The binder covers a mostly helical surface of the phosphate-specific transport system accessory protein PhoU, from Nocardiaceae. A largely nonpolar stretch lies at one end of this surface and several arginines toward the other. A 68-residue minibinder meets it with its third and fourth helices.

Target sequence: MRERFHEHLDSFAATLAILCESSGTAMREATVALLRADLELAEKVIDDVGRIDQLALGCEENAFTLLALQAPVAGELRQIVGGVHIVADIGRMGGLARHVAQVTRRRHPDQVLPDDVRTEFAEMGRVAVAMAATAGDVLAGHDPERAAGLDLDDEAIDEMQSRLLVHITGPAWEHGVQAAIDVTLLARYYERYADHAVQVGRRVVYLVTGSNPPGSGALR

Starting binder: MTAKQAILESVEIYKGVSKEMERRLRELAKEDLSEIALIVYALQILMKYPDEDDKEDIAETIKELLAQ

A model of the two together, with the target as the first chain:
Amino acid sequence: MRERFHEHLDSFAATLAILCESSGTAMREATVALLRADLELAEKVIDDVGRIDQLALGCEENAFTLLALQAPVAGELRQIVGGVHIVADIGRMGGLARHVAQVTRRRHPDQVLPDDVRTEFAEMGRVAVAMAATAGDVLAGHDPERAAGLDLDDEAIDEMQSRLLVHITGPAWEHGVQAAIDVTLLARYYERYADHAVQVGRRVVYLVTGSNPPGSGALR
Amino acid sequence: MTAKQAILESVEIYKGVSKEMERRLRELAKEDLSEIALIVYALQILMKYPDEDDKEDIAETIKELLAQ
Repeated sequence: MRERFHEHLDSFAATLAILCESSGTAMREATVALLRADLELAEKVIDDVGRIDQLALGCEENAFTLLALQAPVAGELRQIVGGVHIVADIGRMGGLARHVAQVTRRRHPDQVLPDDVRTEFAEMGRVAVAMAATAGDVLAGHDPERAAGLDLDDEAIDEMQSRLLVHITGPAWEHGVQAAIDVTLLARYYERYADHAVQVGRRVVYLVTGSNPPGSGALR
Repeated sequence: MTAKQAILESVEIYKGVSKEMERRLRELAKEDLSEIALIVYALQILMKYPDEDDKEDIAETIKELLAQ
């Protein structure tokens, strides 16, 4: 029974890594669809996120089965509960990618982005996708120490969002209010996606170091 | 309608979501800001309180109000 329980835990962790990778692919393709006004690719992303949602639901059901049937000890309980939180973060990342694709679909055949913000969105997309890849590597146990780099990437996306908002609200903006609304919405989606990728990394680091949380260490 | 009118109308459309949101929108509507700045800041406020799944509807609602 304990050997079978650990097999289920390993399968659960492998599924989380697959979900994270799929969420990264969804954002990469949503960004390409946004930049190219590509309706077919936007529709593909929306469908793919539906499949991510179904897989995430199965992970949650599996976690409840593990809790109900296996009487996990404290460390194992922490892993299962932490995994449920990670599934939720990854699900939100997929949902945000879907939102980017939906803006593209809604505006097709028109370009969503004015020319003077396209480079910034390409860069936000690149950084966000790299963050998802890093979170996936941390989940798979390949390099958990890379989670610290996620904070720097998140700061970069926050700064790009701030510069966009300054630009949109400043005197140089000549694209009108409707474009300002679209760009504001899109920038928020990338910022939230990055936030969730950071949370995935932080949760994995906590699961690895949970026997000595920061509050326990602070006693020294 | 103007940005200020659209902001005040959005307070009524989203009444009951958050009293803090309603307060911030009403204060924003008093600011001496450009039409675009008012709308961008209103969106940031509106996007903070409703769930993420509703945010595209917020943007479309504001666009519709401004077109009136």

Nothing here is measured in a lab: the structures are computed, and each effect is judged from the predicted interface. Every step mutates the reference, the best design so far, which is initially the starting binder. All target residues named here are numbered above 90, and all binder residues below 69.

## Step 1: Position 40

Q: The binder's V40, on helix 3, rests against the target's T169. What does V40→R do?

A: It brings a large predicted loss, and no reliable pose emerges. A long, charged side chain probably cannot fit where the compact valine sits.

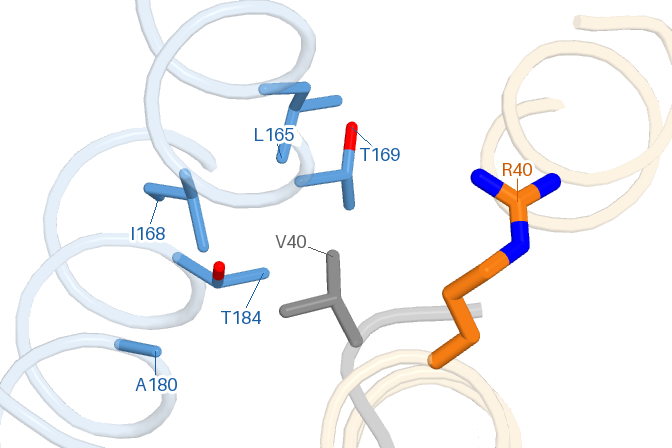
V40→R near the target's L165, I168 and T169, with the old side chain gray, the new one orange and target residues blue. Throughout, dashed lines are the polar contacts of just the one model drawn; only those that persist from model to model count as bonds in the text.

## Step 2: Position 37

Q: A37, a turn earlier, also lies against the target's T169. How does A37→E fare?

A: The binder is far less likely to bind, by the model, and cannot be placed with confidence. This spot may lack room for a carboxylate and the water it needs.

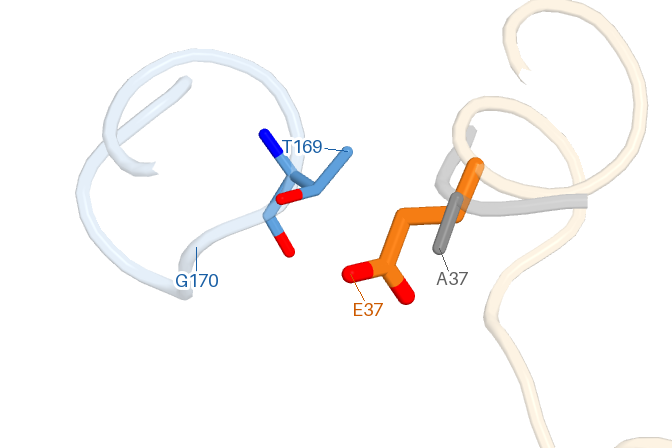
A37→E, overlaid on the reference pose, beside the target's T169 and G170.

## Step 3: Position 63

Q: On helix 4, K63 touches the target's Q178 and I181 and forms a salt bridge with D182, though the like-charged R107 is close. What follows from K63→W?

A: The modelled interaction gets weaker. Tryptophan keeps the Q178 and I181 contacts but gives up the salt bridge, and the binder's I39 and L66 lose the target's V177. The charge pair seems worth more than relief from R107.

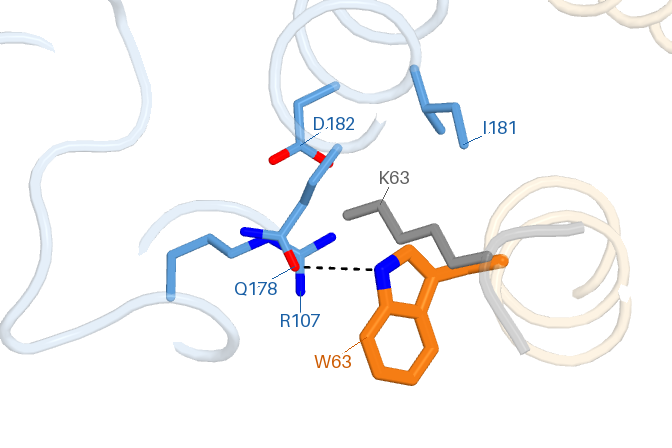
K63→W with the target's R107, Q178, I181 and D182.

## Step 4: Position 62

Q: I62, on helix 4, only grazes the target's I181. Does I62→L matter?

A: It is predicted to strengthen binding greatly, and this design becomes the reference. Leucine also just brushes I181, so the contacts do not explain the gain. Its greater preference for helices might contribute.

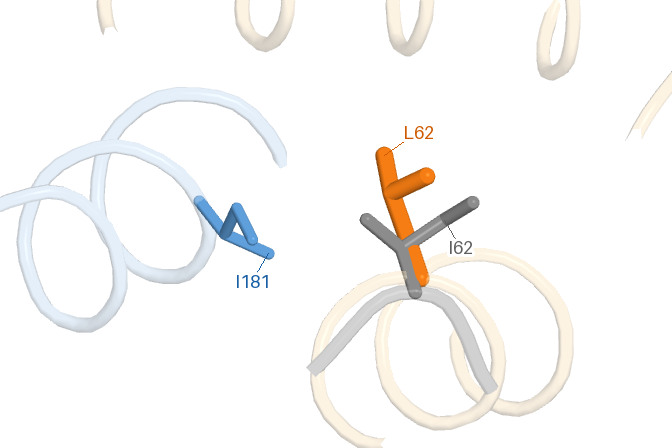
I62→L beside the target's I181.

## Step 5: Position 63

Q: In this reference, K63 still touches the target's Q178 and I181 and pairs with D182. What about K63→G?

A: The result is a large predicted loss. Glycine hardly reaches I181, the salt bridge disappears, and the binder's L66 leaves the target's V177. Glycine may also loosen the helix.

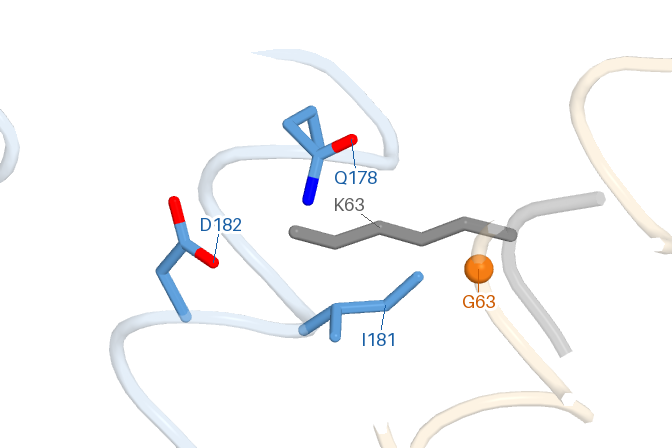
K63→G with the target's Q178, I181 and D182.

## Step 6: Position 39

Q: I39, on helix 3, sits against the target's V177 and I181. How does I39→F turn out?

A: It is predicted to be very harmful, leaving no trustworthy pose. Both side chains are hydrophobic, so the ring's size or shape is the likely problem.

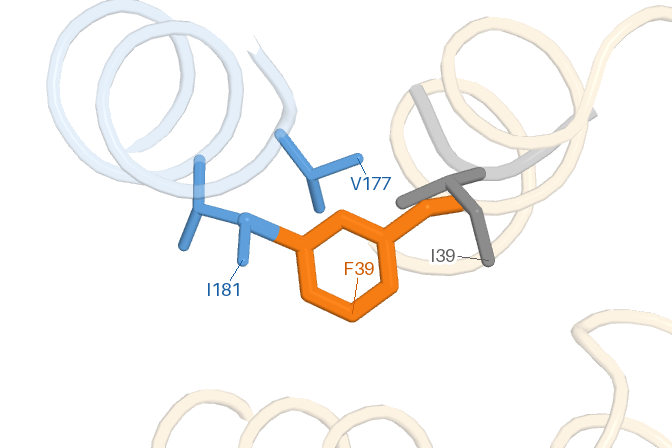
I39→F against the target's V177 and I181.

## Step 7: Position 36

Q: I36, on helix 3, nestles among the target's I168, W173, G176 and V177. What is the effect of I36→N?

A: The modelled interaction gets much weaker. Asparagine stays near all four but makes only glancing contact. A polar amide is probably a poor substitute for hydrocarbon in this nonpolar niche.

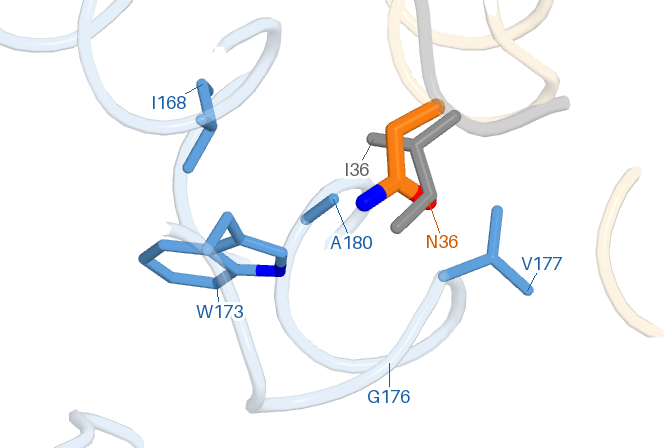
I36→N among the target's I168, W173, G176, V177 and A180.

## Step 8: Position 63

Q: K63 lies along the target's Q178 and I181, with its charge at D182. What happens with K63→V?

A: It is predicted to weaken binding sharply. Valine holds only I181. The binder's E52 gains contacts with the target's R92 and H196, while I36 loses W173 and I39 loses V177, suggesting a shifted pose. All three replacements remove the D182 salt bridge, a plausible shared cause.

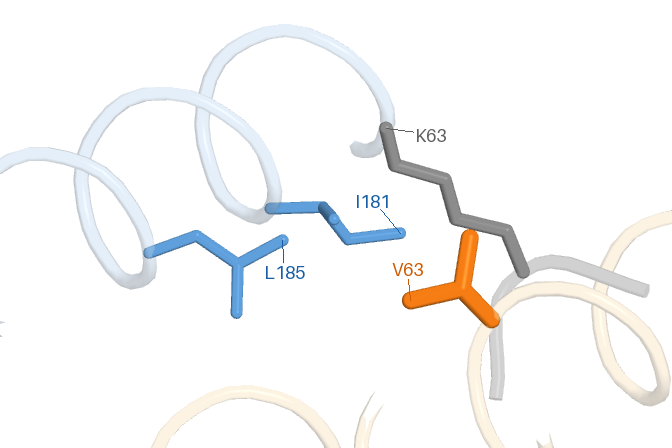
K63→V near the target's I181 and L185, with the old binder overlaid on the new pose.

## Step 9: Position 56

Q: E56, on helix 4, touches the target's R106 and L185, forms a salt bridge with R106 and has a backbone hydrogen bond to Y189. What does E56→A do?

A: It yields a predicted gain and is carried forward. Alanine only skims L185 and Y189, so no added contact accounts for this. The salt bridge appears dispensable here.

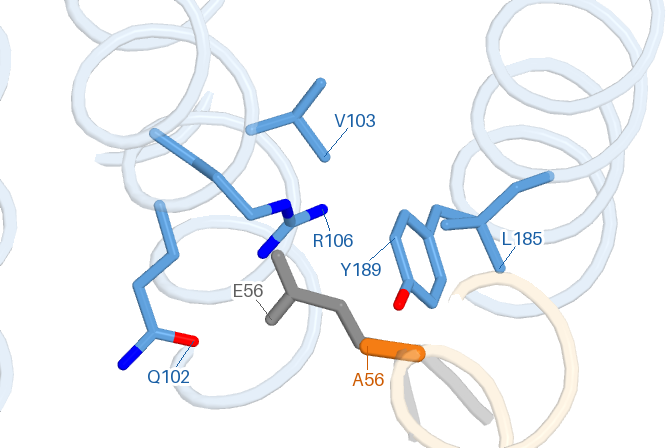
E56→A with the target's R106, L185 and Y189.

## Step 10: Position 55

Q: Next door, K55 makes slight contact with the target's L185 and Y189. How does K55→F compare?

A: This variant is more likely to bind, by the model, and becomes the reference. The ring lies against the target's R188 and Y189. The binder's M47 gains a backbone hydrogen bond with R188, and its D51 a salt bridge with R92. Aromatic packing and one less positive charge near arginines may both help.

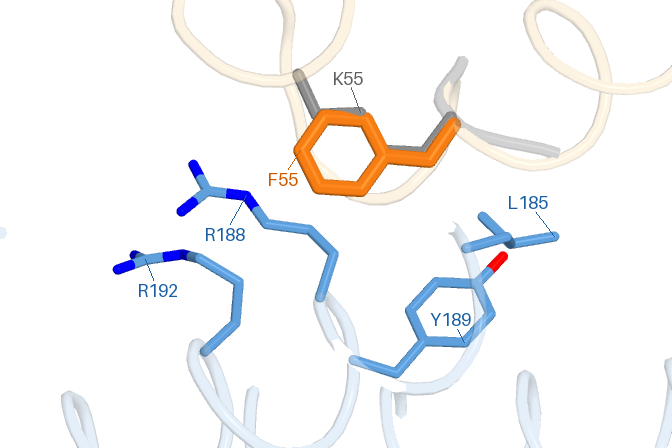
K55→F among the target's L185, R188, Y189 and R192.

## Step 11: Position 43

Q: L43, on helix 3, leans on the target's I181 and T184. What comes of L43→Q?

A: It is predicted to be harmless but brings no advantage, so leucine stays. Glutamine keeps both contacts and hydrogen bonds to the backbone of I181, which may offset the cost of its polarity.

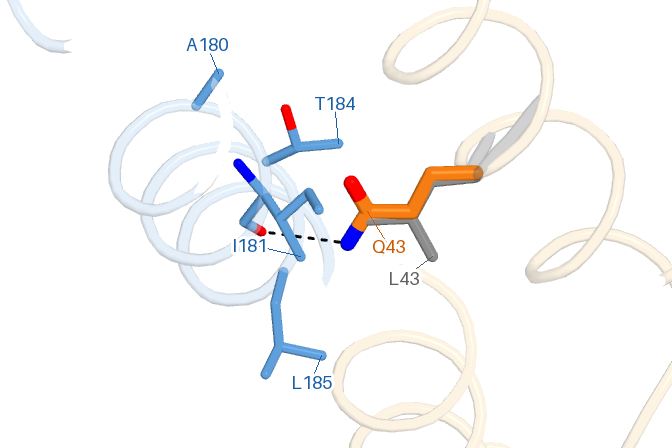
L43→Q with the target's A180, I181, T184 and L185.

## Step 12: Position 56

Q: A56 sits in faint contact with the target's R106, L185 and Y189. What does A56→V change?

A: The modelled interaction is about the same, and alanine remains. Valine touches those three just as lightly, apparently finding little to grip.

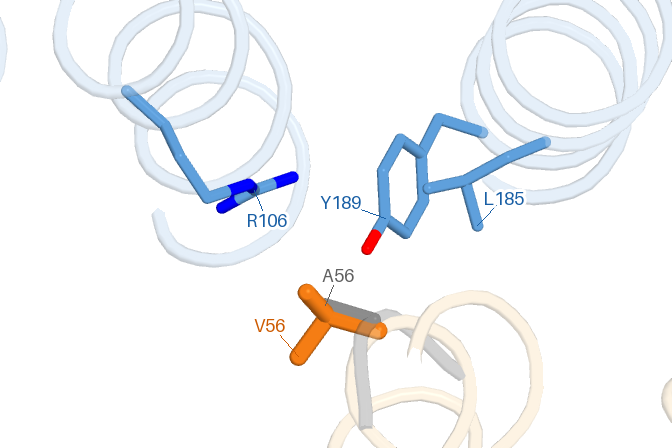
A56→V near the target's R106, L185 and Y189.

## Step 13: Position 44

Q: Q44, on helix 3, contacts the target's L165. How does Q44→Y fare?

A: Predicted binding hardly moves, and the reference stands. Tyrosine rests on the same leucine, suggesting spare room but no reward for filling it.

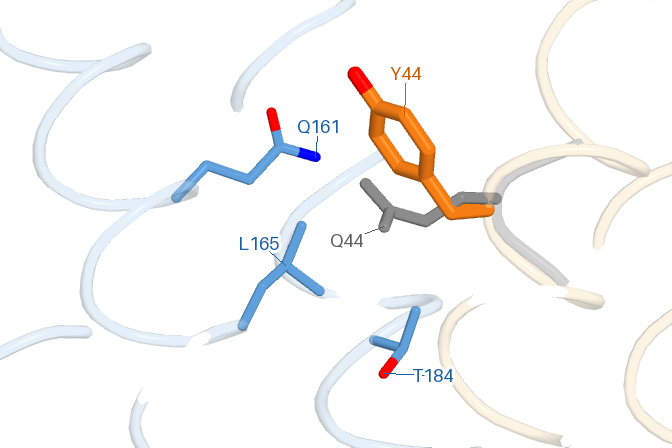
Q44→Y with the target's Q161, L165 and T184.

## Step 14: Position 40

Q: V40 remains against the target's T169. What about V40→H?

A: A large predicted loss follows, with no dependable pose. Histidine, like arginine, is bigger and more polar than valine, and either property could be responsible.

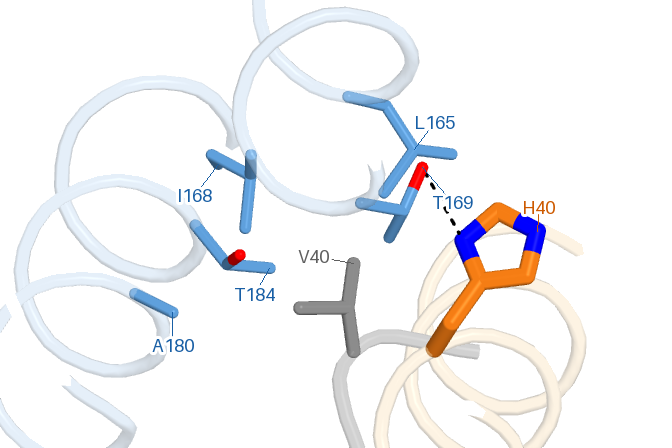
V40→H near the target's L165, I168, T169 and T184.

## Step 15: Position 59

Q: A59, on helix 4, lightly touches the target's I181 and L185. What is the effect of A59→K?

A: The binder becomes far less likely to bind, by the model, and its placement is uncertain. Lysine may force bulk and charge into a narrow nonpolar gap.

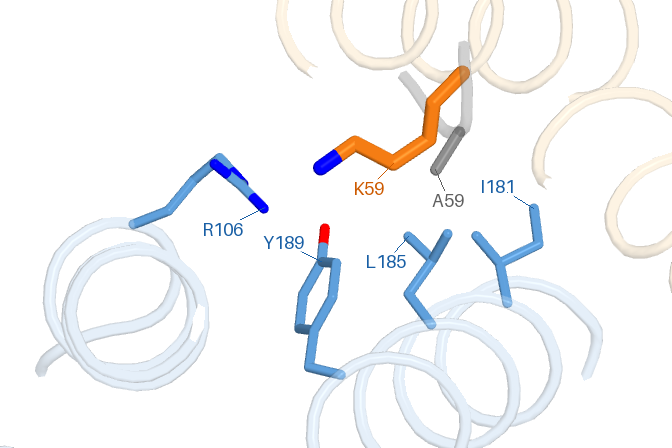
A59→K with the target's R106, I181, L185 and Y189.

## Step 16: Position 39

Q: I39 still meets the target's V177 and I181. What happens with I39→V?

A: The mutation is predicted to be neutral and is not kept. Valine preserves both contacts, although the binder's L66 loses V177. The site seems to accept a smaller aliphatic group far more readily than a ring.

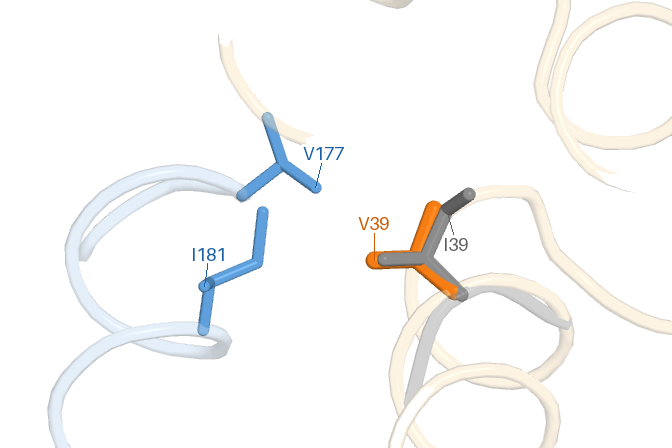
I39→V against the target's V177 and I181.

## Step 17: Position 53

Q: D53, on helix 4, hydrogen bonds to the target's H99. Where does D53→S lead?

A: There is no clear predicted change, so aspartate stays. Serine scarcely reaches H99, which suggests the hydrogen bond contributes little.

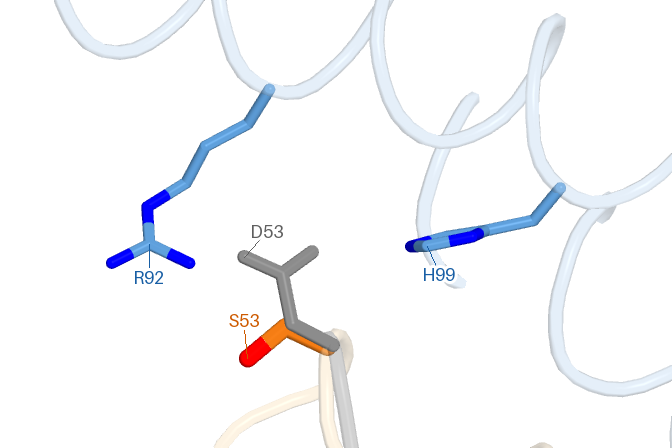
D53→S near the target's R92 and H99.

## Step 18: Position 56

Q: A56 is in loose contact with the target's R106, L185 and Y189. What does A56→E do, with the binder's F55 now beside it?

A: The modelled interaction is essentially unchanged, and alanine is retained. Glutamate recovers the R106 salt bridge and its contacts with L185 and Y189. The earlier advantage of alanine may therefore depend on the residue at 55, or be less firm than it looked.

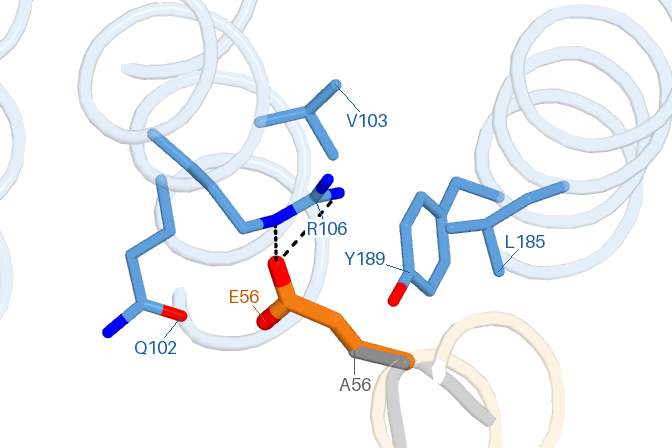
A56→E with the target's R106, L185 and Y189.

## What this target wants

The best design comes from step 10 and carries K55→F/E56→A/I62→L. It shows a large predicted gain over the start, with a confidently modelled interface.

Final binder: MTAKQAILESVEIYKGVSKEMERRLRELAKEDLSEIALIVYALQILMKYPDEDDFADIAETLKELLAQ

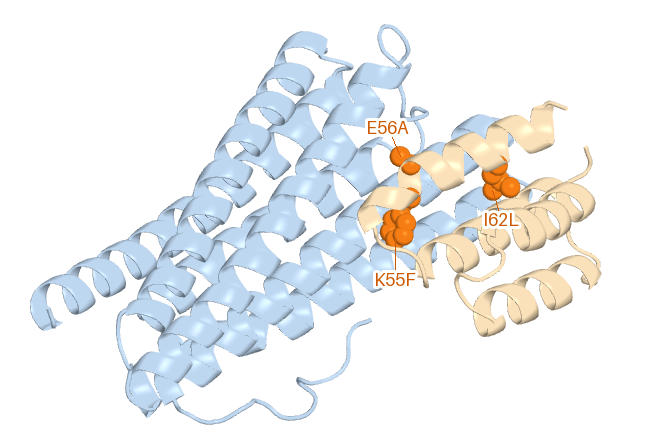
The whole final complex, with the target pale blue, the binder pale orange and the side chains that differ from the start as orange spheres.

On binder helix 3, the predictions favor a close nonpolar fit to the target's I168, T169, W173, V177 and I181. That means isoleucine at 36, alanine at 37, isoleucine or valine at 39, and valine at 40. They disfavor a polar amide at 36, a ring at 39, and larger polar or charged groups at 37 and 40.

On binder helix 4, they favor phenylalanine at 55 against the target's R188 and Y189, alanine rather than lysine at 59, leucine at 62, and lysine at 63 to reach the target's D182. Uncharged replacements at 63 look best avoided.

Binder positions 43, 44, 53 and 56 accept the alternatives tried in the final design. Polar contacts thus seem unequal in value: the predictions favor keeping the salt bridge from 63, while the one from 56 is optional.